User: The target is valyl-tRNA synthetase from Ectothiorhodospiraceae.

Target sequence: MKMSLDGADGTYRIQGYADGEIRINDVRYGQSLLVAPDTLITEWGPTSLEAVGRTDFKPVHELDPEVVLLGTGARQIFPSRELMLGMFESGIGLEVMDTASACRTYNVLMSEGRRVVAALIIDQGR

Starting antibody Fv, with heavy (HC) and light (LC) chains each numbered sequentially: VH: QVQLVQSGAEVKKPGASVKVSCKAFGYTFTDHLIHWVRQAPGQGLEWVGWIVPEIDTARYAQKFQGRVTMTRDTSISTAYMELSRLRSDDTAVYYCARNLNLPVLSLDSWGQGTMVTVSS VL: DIQMTQSPSSVSASVGDRVTIACQASQYIISNLNWYQQRPGKAPQLLIYAASNLQSGVPSRFSGSGSGTDFTLTINSLQPEDFATYYCQQWLMLPLTFGGGTKLEIK

Here is the predicted structure of the unmutated complex.
């Protein structure tokens, strides 16, 4: 599901991350998602880093970001070489960190008016 | 040992093109991005762009878009940068450099540089 | 583009001194900053990547610190071979950009 904040002064701000849930603009999300200042995609798909493929980043490319943050769950885990090449093929750098750190970094970049996309994995098990 | 060996110095007239080569040794050529960086005499460093050799895909700094083409030949482990419509302010040493490991964008091994002089 | 400002533009120091070089980014860059050394007439060489990680083969007298927008390169116990120009470079977003350089002269 994709939601947009078109024509508003508001942006999507991450208010918290705990207990397998991400709180964004007073709504709690228990599944992996993509968030950008003006766009939220709540059914992104991957439930773990191992499940992320190149096609999962197609919605990220469509948002035309300057910076992409990949939150890999409870710990920083580097994705496959194939996934990283897919991002750099498009000329978009990929920053890999645990999901909690990605949430915090997103808010800093968003508050500076940067075109950031956070791809946030909430580990649902295997 | 990782080594990048570039083609020799070039002297060109305004309006011409130059193609600089960069041959890689000591590692799997397709495993690392190749950056191109230039340095005008007595000046700092300026990023021109990169190529992803595995998939022959390049990205350029905006100021060079439309004048630069980066290519490679994986059979001889060689990257190329061609700059067209040369002008005097393109006079610089042009370096190729290998990217460390993604997602880090750092240039861990550099070629010796190729001086390109543009004069009328 | 993210502008990188280095200070000082040049410094003179004696062998054995401790030297610090500052680098400031015009925007938040997390810790996405590298340091390079360029000796006269040579290509640059990577010293520090991701703010504080020492590149293989670089002497331990070099160290990097900082995050966000403010970064520092430190050389402890300066040696004669450290006569060079030092550059910082950000890699959070394209284009990759370098600082203007700091020329270190050994007295």
């Amino acid at each position: 599901m994709k939601m947009s904040l078109d024509g508003a002064d508001g942006t999507y701000r991450i208010q918290g991350y705990a207990d397998g849930e991400i709180r964004i603009n007073d709504v709690r999300y228990g599944q992996s998602l993509l968030v950008a200042p003006d766009t939220l995609i709540t059914e992104w798909g991957p439930t773990s880093l191992e499940a992320v493929g190149r096609t999962d980043f197609k919605p990220v490319h469509e948002l035309d970001p300057e910076v992409v943050l990949l939150g890999t769950g409870a710990r920083q885990i580097f994705p496959s070489r194939e996934l990283m090449l897919g991002m750099f093929e498009s000329g978009i750098g990929l920053e890999v960190m645990d999901t909690a750190s990605a949430c915090r970094t997103y808010n800093v970049l968003m508050s500076e008016g940067r075109r950031v996309v956070a791809a946030l994995i909430i580990d649902q098990g295997r | 040992q990782v080594q990048l060996v570039q083609s020799g110095a070039e002297v060109k007239k305004p309006g011409a093109s130059v193609k600089v080569s960069c041959k890689a040794f000591g590692y799997t050529f397709t495993d690392h991005l190749i950056h191109w960086v230039r340095q005008a005499p007595g000046q700092g460093l300026e990023w021109v762009g990169w190529i992803v050799p595995e998939i022959d895909t390049a990205r350029y700094a905006q100021k060079f878009q439309g004048r630069v083409t980066m290519t490679r030949d994986t059979s001889i482990s060689t990257a190329y940068m061609e700059l067209s419509r040369l002008r005097s302010d393109d006079t610089a040493v042009y370096y190729c450099a290998r990217n460390l490991n993604l997602p880090v964008l750092s240039l861990d091994s550099w070629g010796q540089g190729t001086m390109v002089t543009v004069s009328s | 583009d993210i502008q990188m400002t280095q200070s000082p533009s040049s410094v003179s120091a004696s062998v054995g001194d401790r030297v610090t070089i500052a680098c400031q980014a015009s925007q938040y860059i997390i810790s996405n900053l590298n340091w390079y050394q360029q000796r006269p007439g040579k290509a640059p060489q990577l010293l520090i990547y991701a703010a504080s990680n020492l590149q293989s083969g670089v002497p331990s007298r070099f160290s990097g610190s900082g995050s966000g927008t403010d970064f520092t390169l430190t050389i402890n116990s300066l040696q004669p071979e450290d006569f060079a120009t030092y550059y910082c470079q950000q890699w959070l977003m394209l284009p990759l950009t370098f600082g203007g350089g700091t020329k270190l002269e050994i007295k």

Model: All structures and outcomes here are computed predictions, untested by experiment.

User: What happens in the first trial, LC tyrosine 28 to arginine?

Model: LC Tyr28 rests against target Val108 and makes a backbone hydrogen bond with target Arg114. The substitution is predicted to weaken binding greatly, so the starting design remains the current lead. The variant cannot be placed reliably. Arginine probably sacrifices aromatic packing while bringing a positive charge near Arg114.

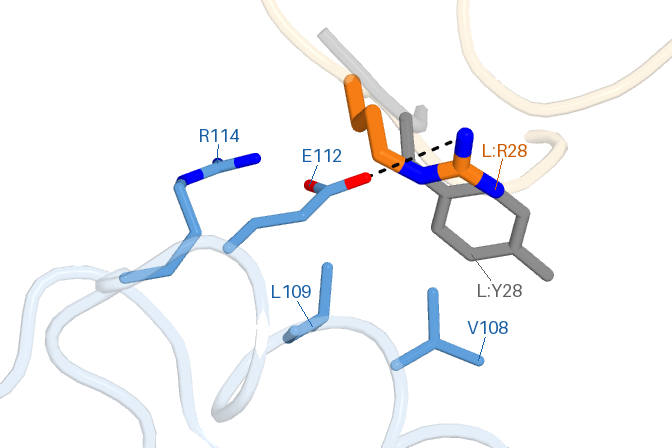
LC tyrosine 28 to arginine, with the old side chain gray, the new one orange, and target Val108, Leu109, Glu112 and Arg114 blue. The close-ups each come from a single predicted structure, whose polar contacts are dashed; only those that persist from model to model count as bonds in the text.

User: And HC threonine 57 to serine?

Model: HC Thr57 lies against target Glu89. The serine variant is expected to be a stronger binder and becomes the current lead. Serine only grazes Glu89, and HC Asp31 loses its salt bridge to target Arg81, so the contacts do not explain the gain.

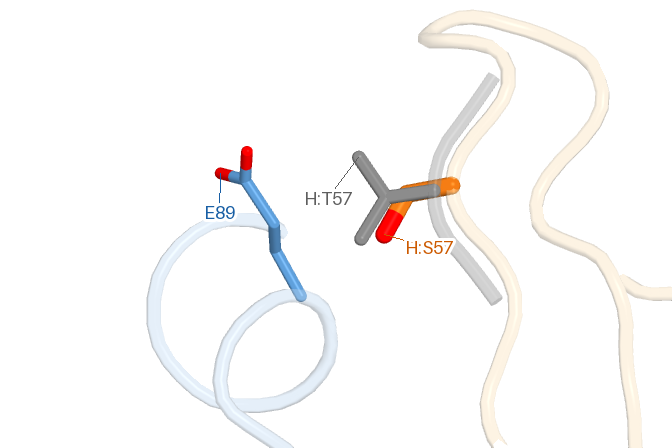
HC threonine 57 to serine, beside target Glu89.

User: What about LC leucine 92 to phenylalanine?

Model: LC Leu92 fits against target Val67 and Glu95. Phenylalanine is predicted to weaken binding sharply, so leucine stays. No dependable pose emerges, perhaps because the rigid ring is too large for this space.

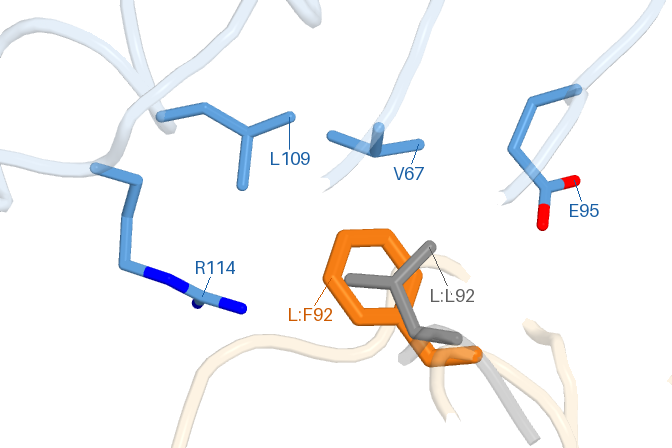
LC leucine 92 to phenylalanine, with target Val67, Glu95, Leu109 and Arg114.

User: How does LC glutamine 27 to phenylalanine fare?

Model: LC Gln27 lies along target Arg114 and hydrogen-bonds to it. A weaker binder is expected, and glutamine is kept. The ring still touches Arg114, as LC Met93 now does, but the hydrogen bonds from LC positions 27 and 28 to that arginine disappear. Packing apparently cannot replace them.

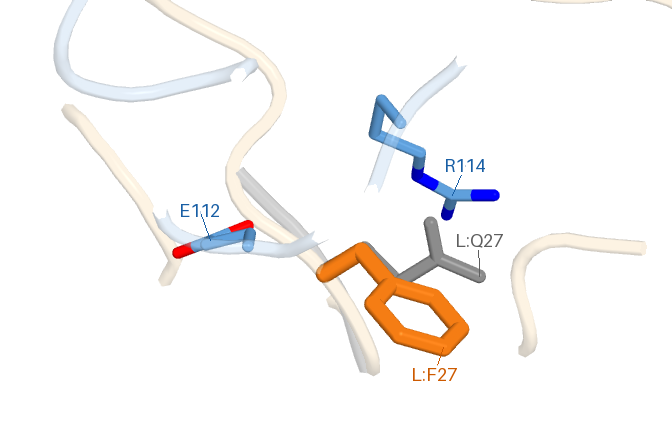
LC glutamine 27 to phenylalanine, near target Glu112 and Arg114.

User: What does HC glutamate 54 to tyrosine do?

Model: HC Glu54 forms a salt bridge with target Arg81. This substitution is predicted to weaken binding and is set aside. Tyrosine leans on target Leu85 instead, and HC Thr30 loses its backbone hydrogen bond with Arg81. Losing both links probably outweighs new contacts with target Glu89 and Gly91.

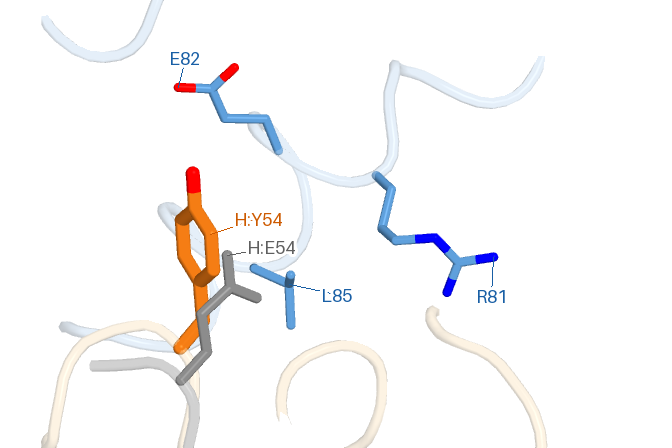
HC glutamate 54 to tyrosine, with target Arg81, Glu82 and Leu85.

User: And HC leucine 105 to phenylalanine?

Model: HC Leu105, in the third heavy-chain binding loop, contacts target Phe88. The variant is expected to be a much weaker binder, leaving the current lead unchanged. Its placement is uncertain, but a bulkier side chain may crowd the packing around Phe88.

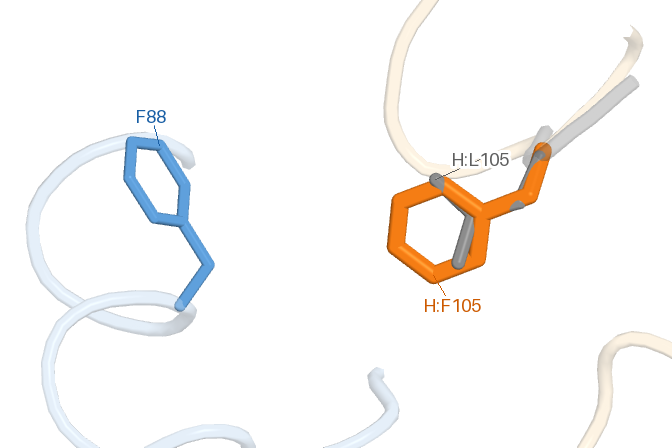
HC leucine 105 to phenylalanine, beside target Phe88.

User: What about HC leucine 102 to asparagine?

Model: HC Leu102 also presses against target Phe88. Asparagine is predicted to weaken binding severely and is dropped. There is no trustworthy pose to inspect, though a polar amide is plausibly a poor partner for this hydrophobic ring.

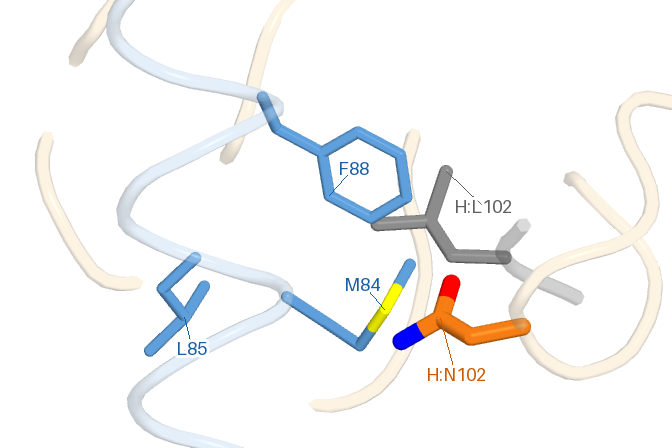
HC leucine 102 to asparagine, with target Met84, Leu85 and Phe88.

User: How about HC glutamate 54 to tryptophan?

Model: In the current lead, HC Glu54 still pairs with target Arg81. A far weaker binder is expected, so glutamate stays. The complex cannot be modelled confidently. Like tyrosine, tryptophan removes the negative charge, and its larger ring may be harder to accommodate.

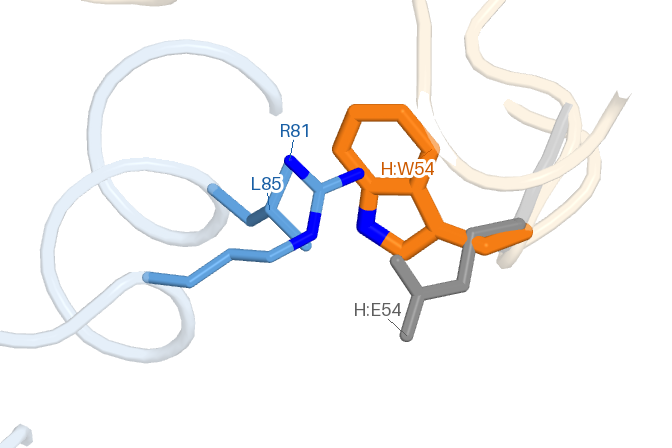
HC glutamate 54 to tryptophan, overlaid on the earlier design's pose, with target Arg81 and Leu85.

User: What comes of LC methionine 93 to valine?

Model: LC Met93 sits against target Glu66. Valine is predicted to strengthen binding greatly and joins HC Ser57 in the current lead. It keeps the Glu66 contact. Elsewhere, HC Val52 and Leu102 reach target Leu85 and HC Ser57 settles against target Glu89, while LC Leu92 loses contact with target Glu95. The shorter side chain may let the antibody sit closer to the target helix bearing Leu85.

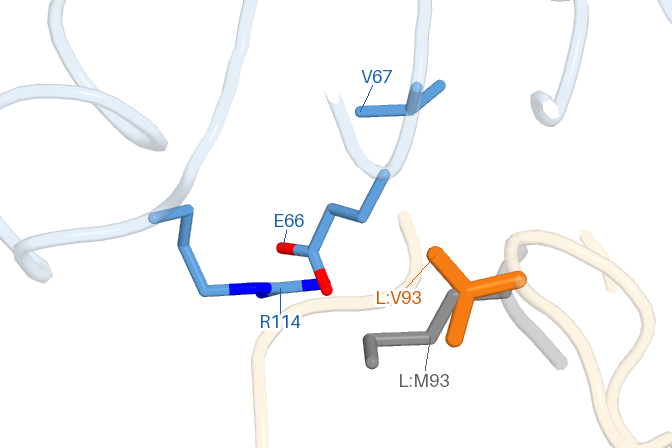
LC methionine 93 to valine, with target Glu66, Val67 and Arg114.

User: And HC proline 103 to tyrosine?

Model: HC Pro103 touches target Phe78, Met84 and Phe88. This variant is expected to be a stronger binder and takes over as the current lead. Tyrosine keeps the first two contacts and trades Phe88 for target Pro79, hydrogen-bonding to its backbone. HC Leu33 now meets Phe88, HC Glu54 and Ile55 replace HC Val52 and Leu102 on target Leu85, and HC Asp31 loses a backbone hydrogen bond with target Arg81. The gain may come from a ring that both covers hydrophobic surface and reaches a polar partner.

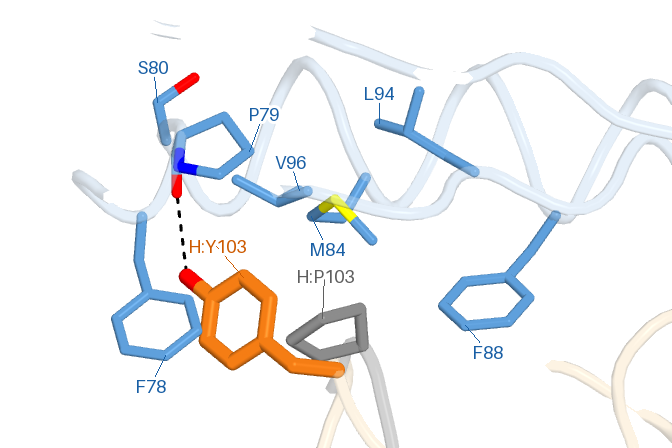
HC proline 103 to tyrosine, among target residues including Phe78, Pro79, Met84 and Phe88.

User: What does HC aspartate 31 to asparagine do?

Model: HC Asp31 only brushes target Arg81 in the current lead. Predicted binding is essentially unchanged, and aspartate stays. Asparagine makes equally little contact, suggesting that the charge here contributes little.

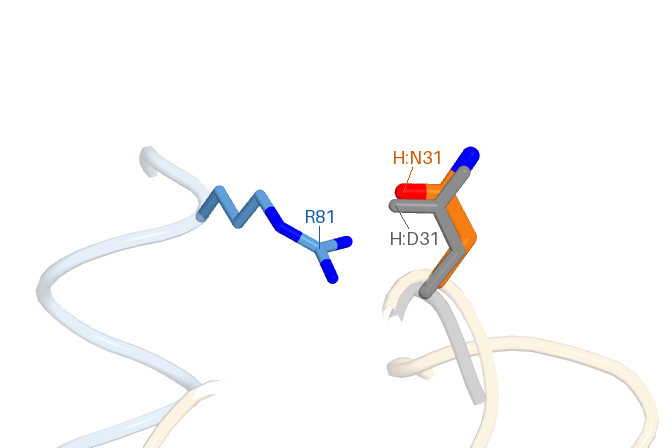
HC aspartate 31 to asparagine, near target Arg81.

User: How does HC arginine 59 to glutamine fare?

Model: HC Arg59 hydrogen-bonds to the backbone of target Glu89 and Ser90, and lies against Ser90 and Gly91. The variant is expected to bind about as well, and the current lead stands. Glutamine retains the Glu89 bond and the Gly91 contact, which may be all this position needs.

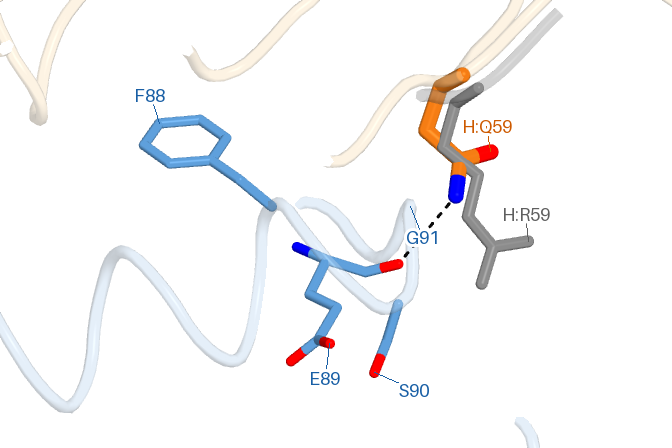
HC arginine 59 to glutamine, with target Phe88, Glu89, Ser90 and Gly91.

User: What about LC isoleucine 30 to serine?

Model: LC Ile30 rests on target Thr105. The substitution is predicted to weaken binding and is not kept. Serine hydrogen-bonds to target Glu95, LC Leu92 loses its packing there, and LC Tyr28 picks up Thr105. The new bond probably does not repay the lost hydrophobic bulk.

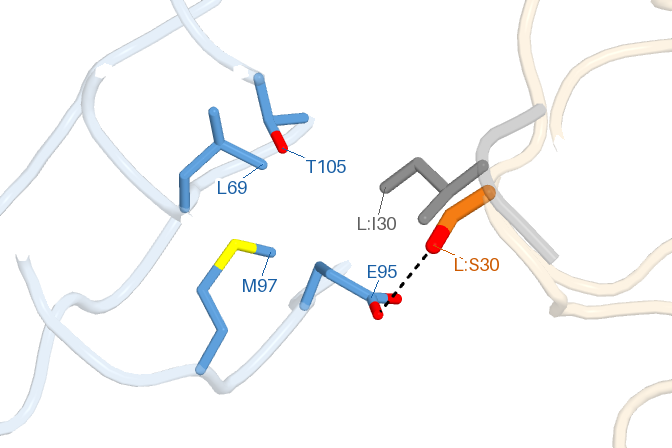
LC isoleucine 30 to serine, with target Leu69, Glu95, Met97 and Thr105.

User: And HC aspartate 31 to tryptophan?

Model: HC Asp31 has just its glancing contact with target Arg81. Binding is predicted to stay about level, so the current lead holds. Tryptophan does lie against Arg81, but contact at this apparently peripheral position seems to add little.

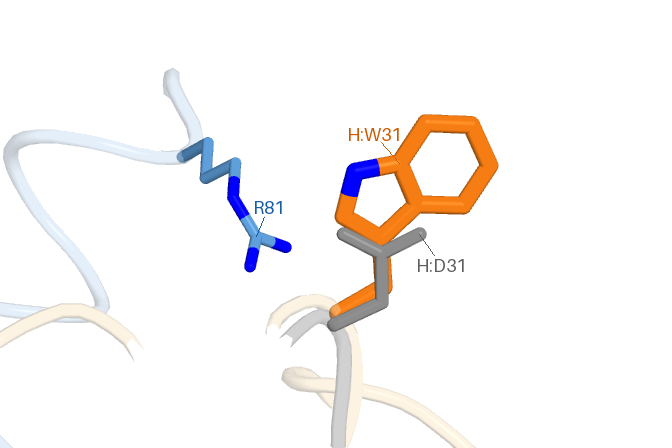
HC aspartate 31 to tryptophan, near target Arg81.

User: What happens with HC alanine 58 to threonine?

Model: HC Ala58 has no persistent contact with the target. No real change in binding is expected, and alanine stays. Threonine also lacks a steady partner. HC Leu102 gains contact with target Leu85, while HC Arg59 and LC Leu94 lose packing against target Ser90 and Gly91 respectively, shifts that may cancel out.

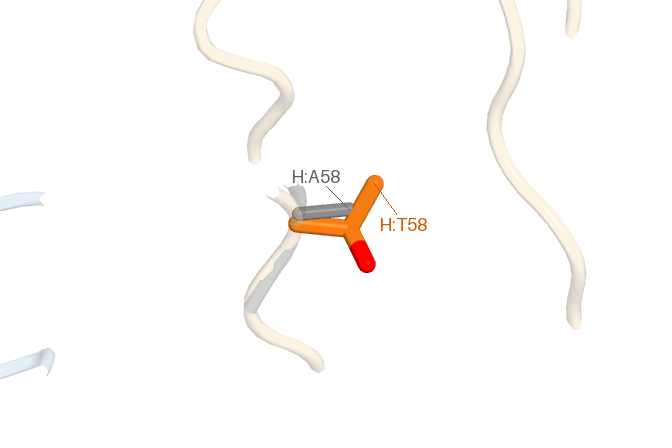
HC alanine 58 to threonine, with no target residue near enough to show.

User: Which design ranks highest overall?

Model: It combines HC threonine 57 to serine, LC methionine 93 to valine and HC proline 103 to tyrosine. It is expected to be a much stronger binder than the start, and its interface is modelled with confidence.

Its sequence: VH: QVQLVQSGAEVKKPGASVKVSCKAFGYTFTDHLIHWVRQAPGQGLEWVGWIVPEIDSARYAQKFQGRVTMTRDTSISTAYMELSRLRSDDTAVYYCARNLNLYVLSLDSWGQGTMVTVSS VL: DIQMTQSPSSVSASVGDRVTIACQASQYIISNLNWYQQRPGKAPQLLIYAASNLQSGVPSRFSGSGSGTDFTLTINSLQPEDFATYYCQQWLVLPLTFGGGTKLEIK

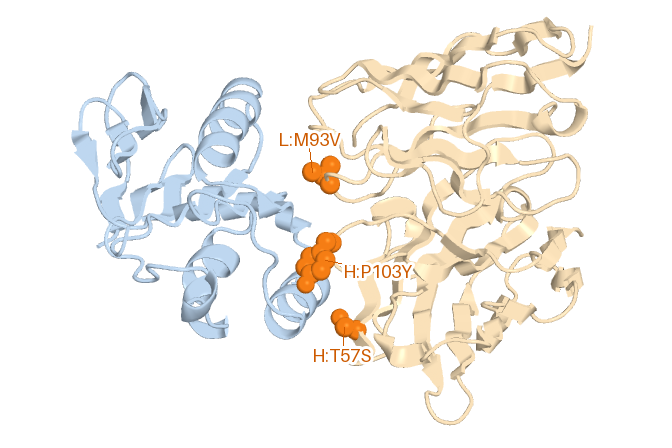
The whole final complex, with the target pale blue, the binder pale orange and the side chains that differ from the start as orange spheres.

User: What does this target want from a binder?

Model: The predictions favor hydrophobic cover around target Met84 and Phe88, with leucines at HC 102 and 105 and a tyrosine at HC 103 that also reaches the backbone of target Pro79. They favor polar partners for two target arginines: HC Glu54 for Arg81 and LC Gln27 for Arg114. Further packing comes from LC Tyr28 on target Val108, LC Ile30 on target Thr105 and LC Leu92 on target Val67. Compact side chains are preferred at LC 93 and HC 57, while HC 31, 58 and 59 tolerate the substitutions tried.

The predictions argue against aromatic rings at HC 54, HC 105, LC 27 and LC 92, small polar residues at HC 102 and LC 30, and arginine at LC 28.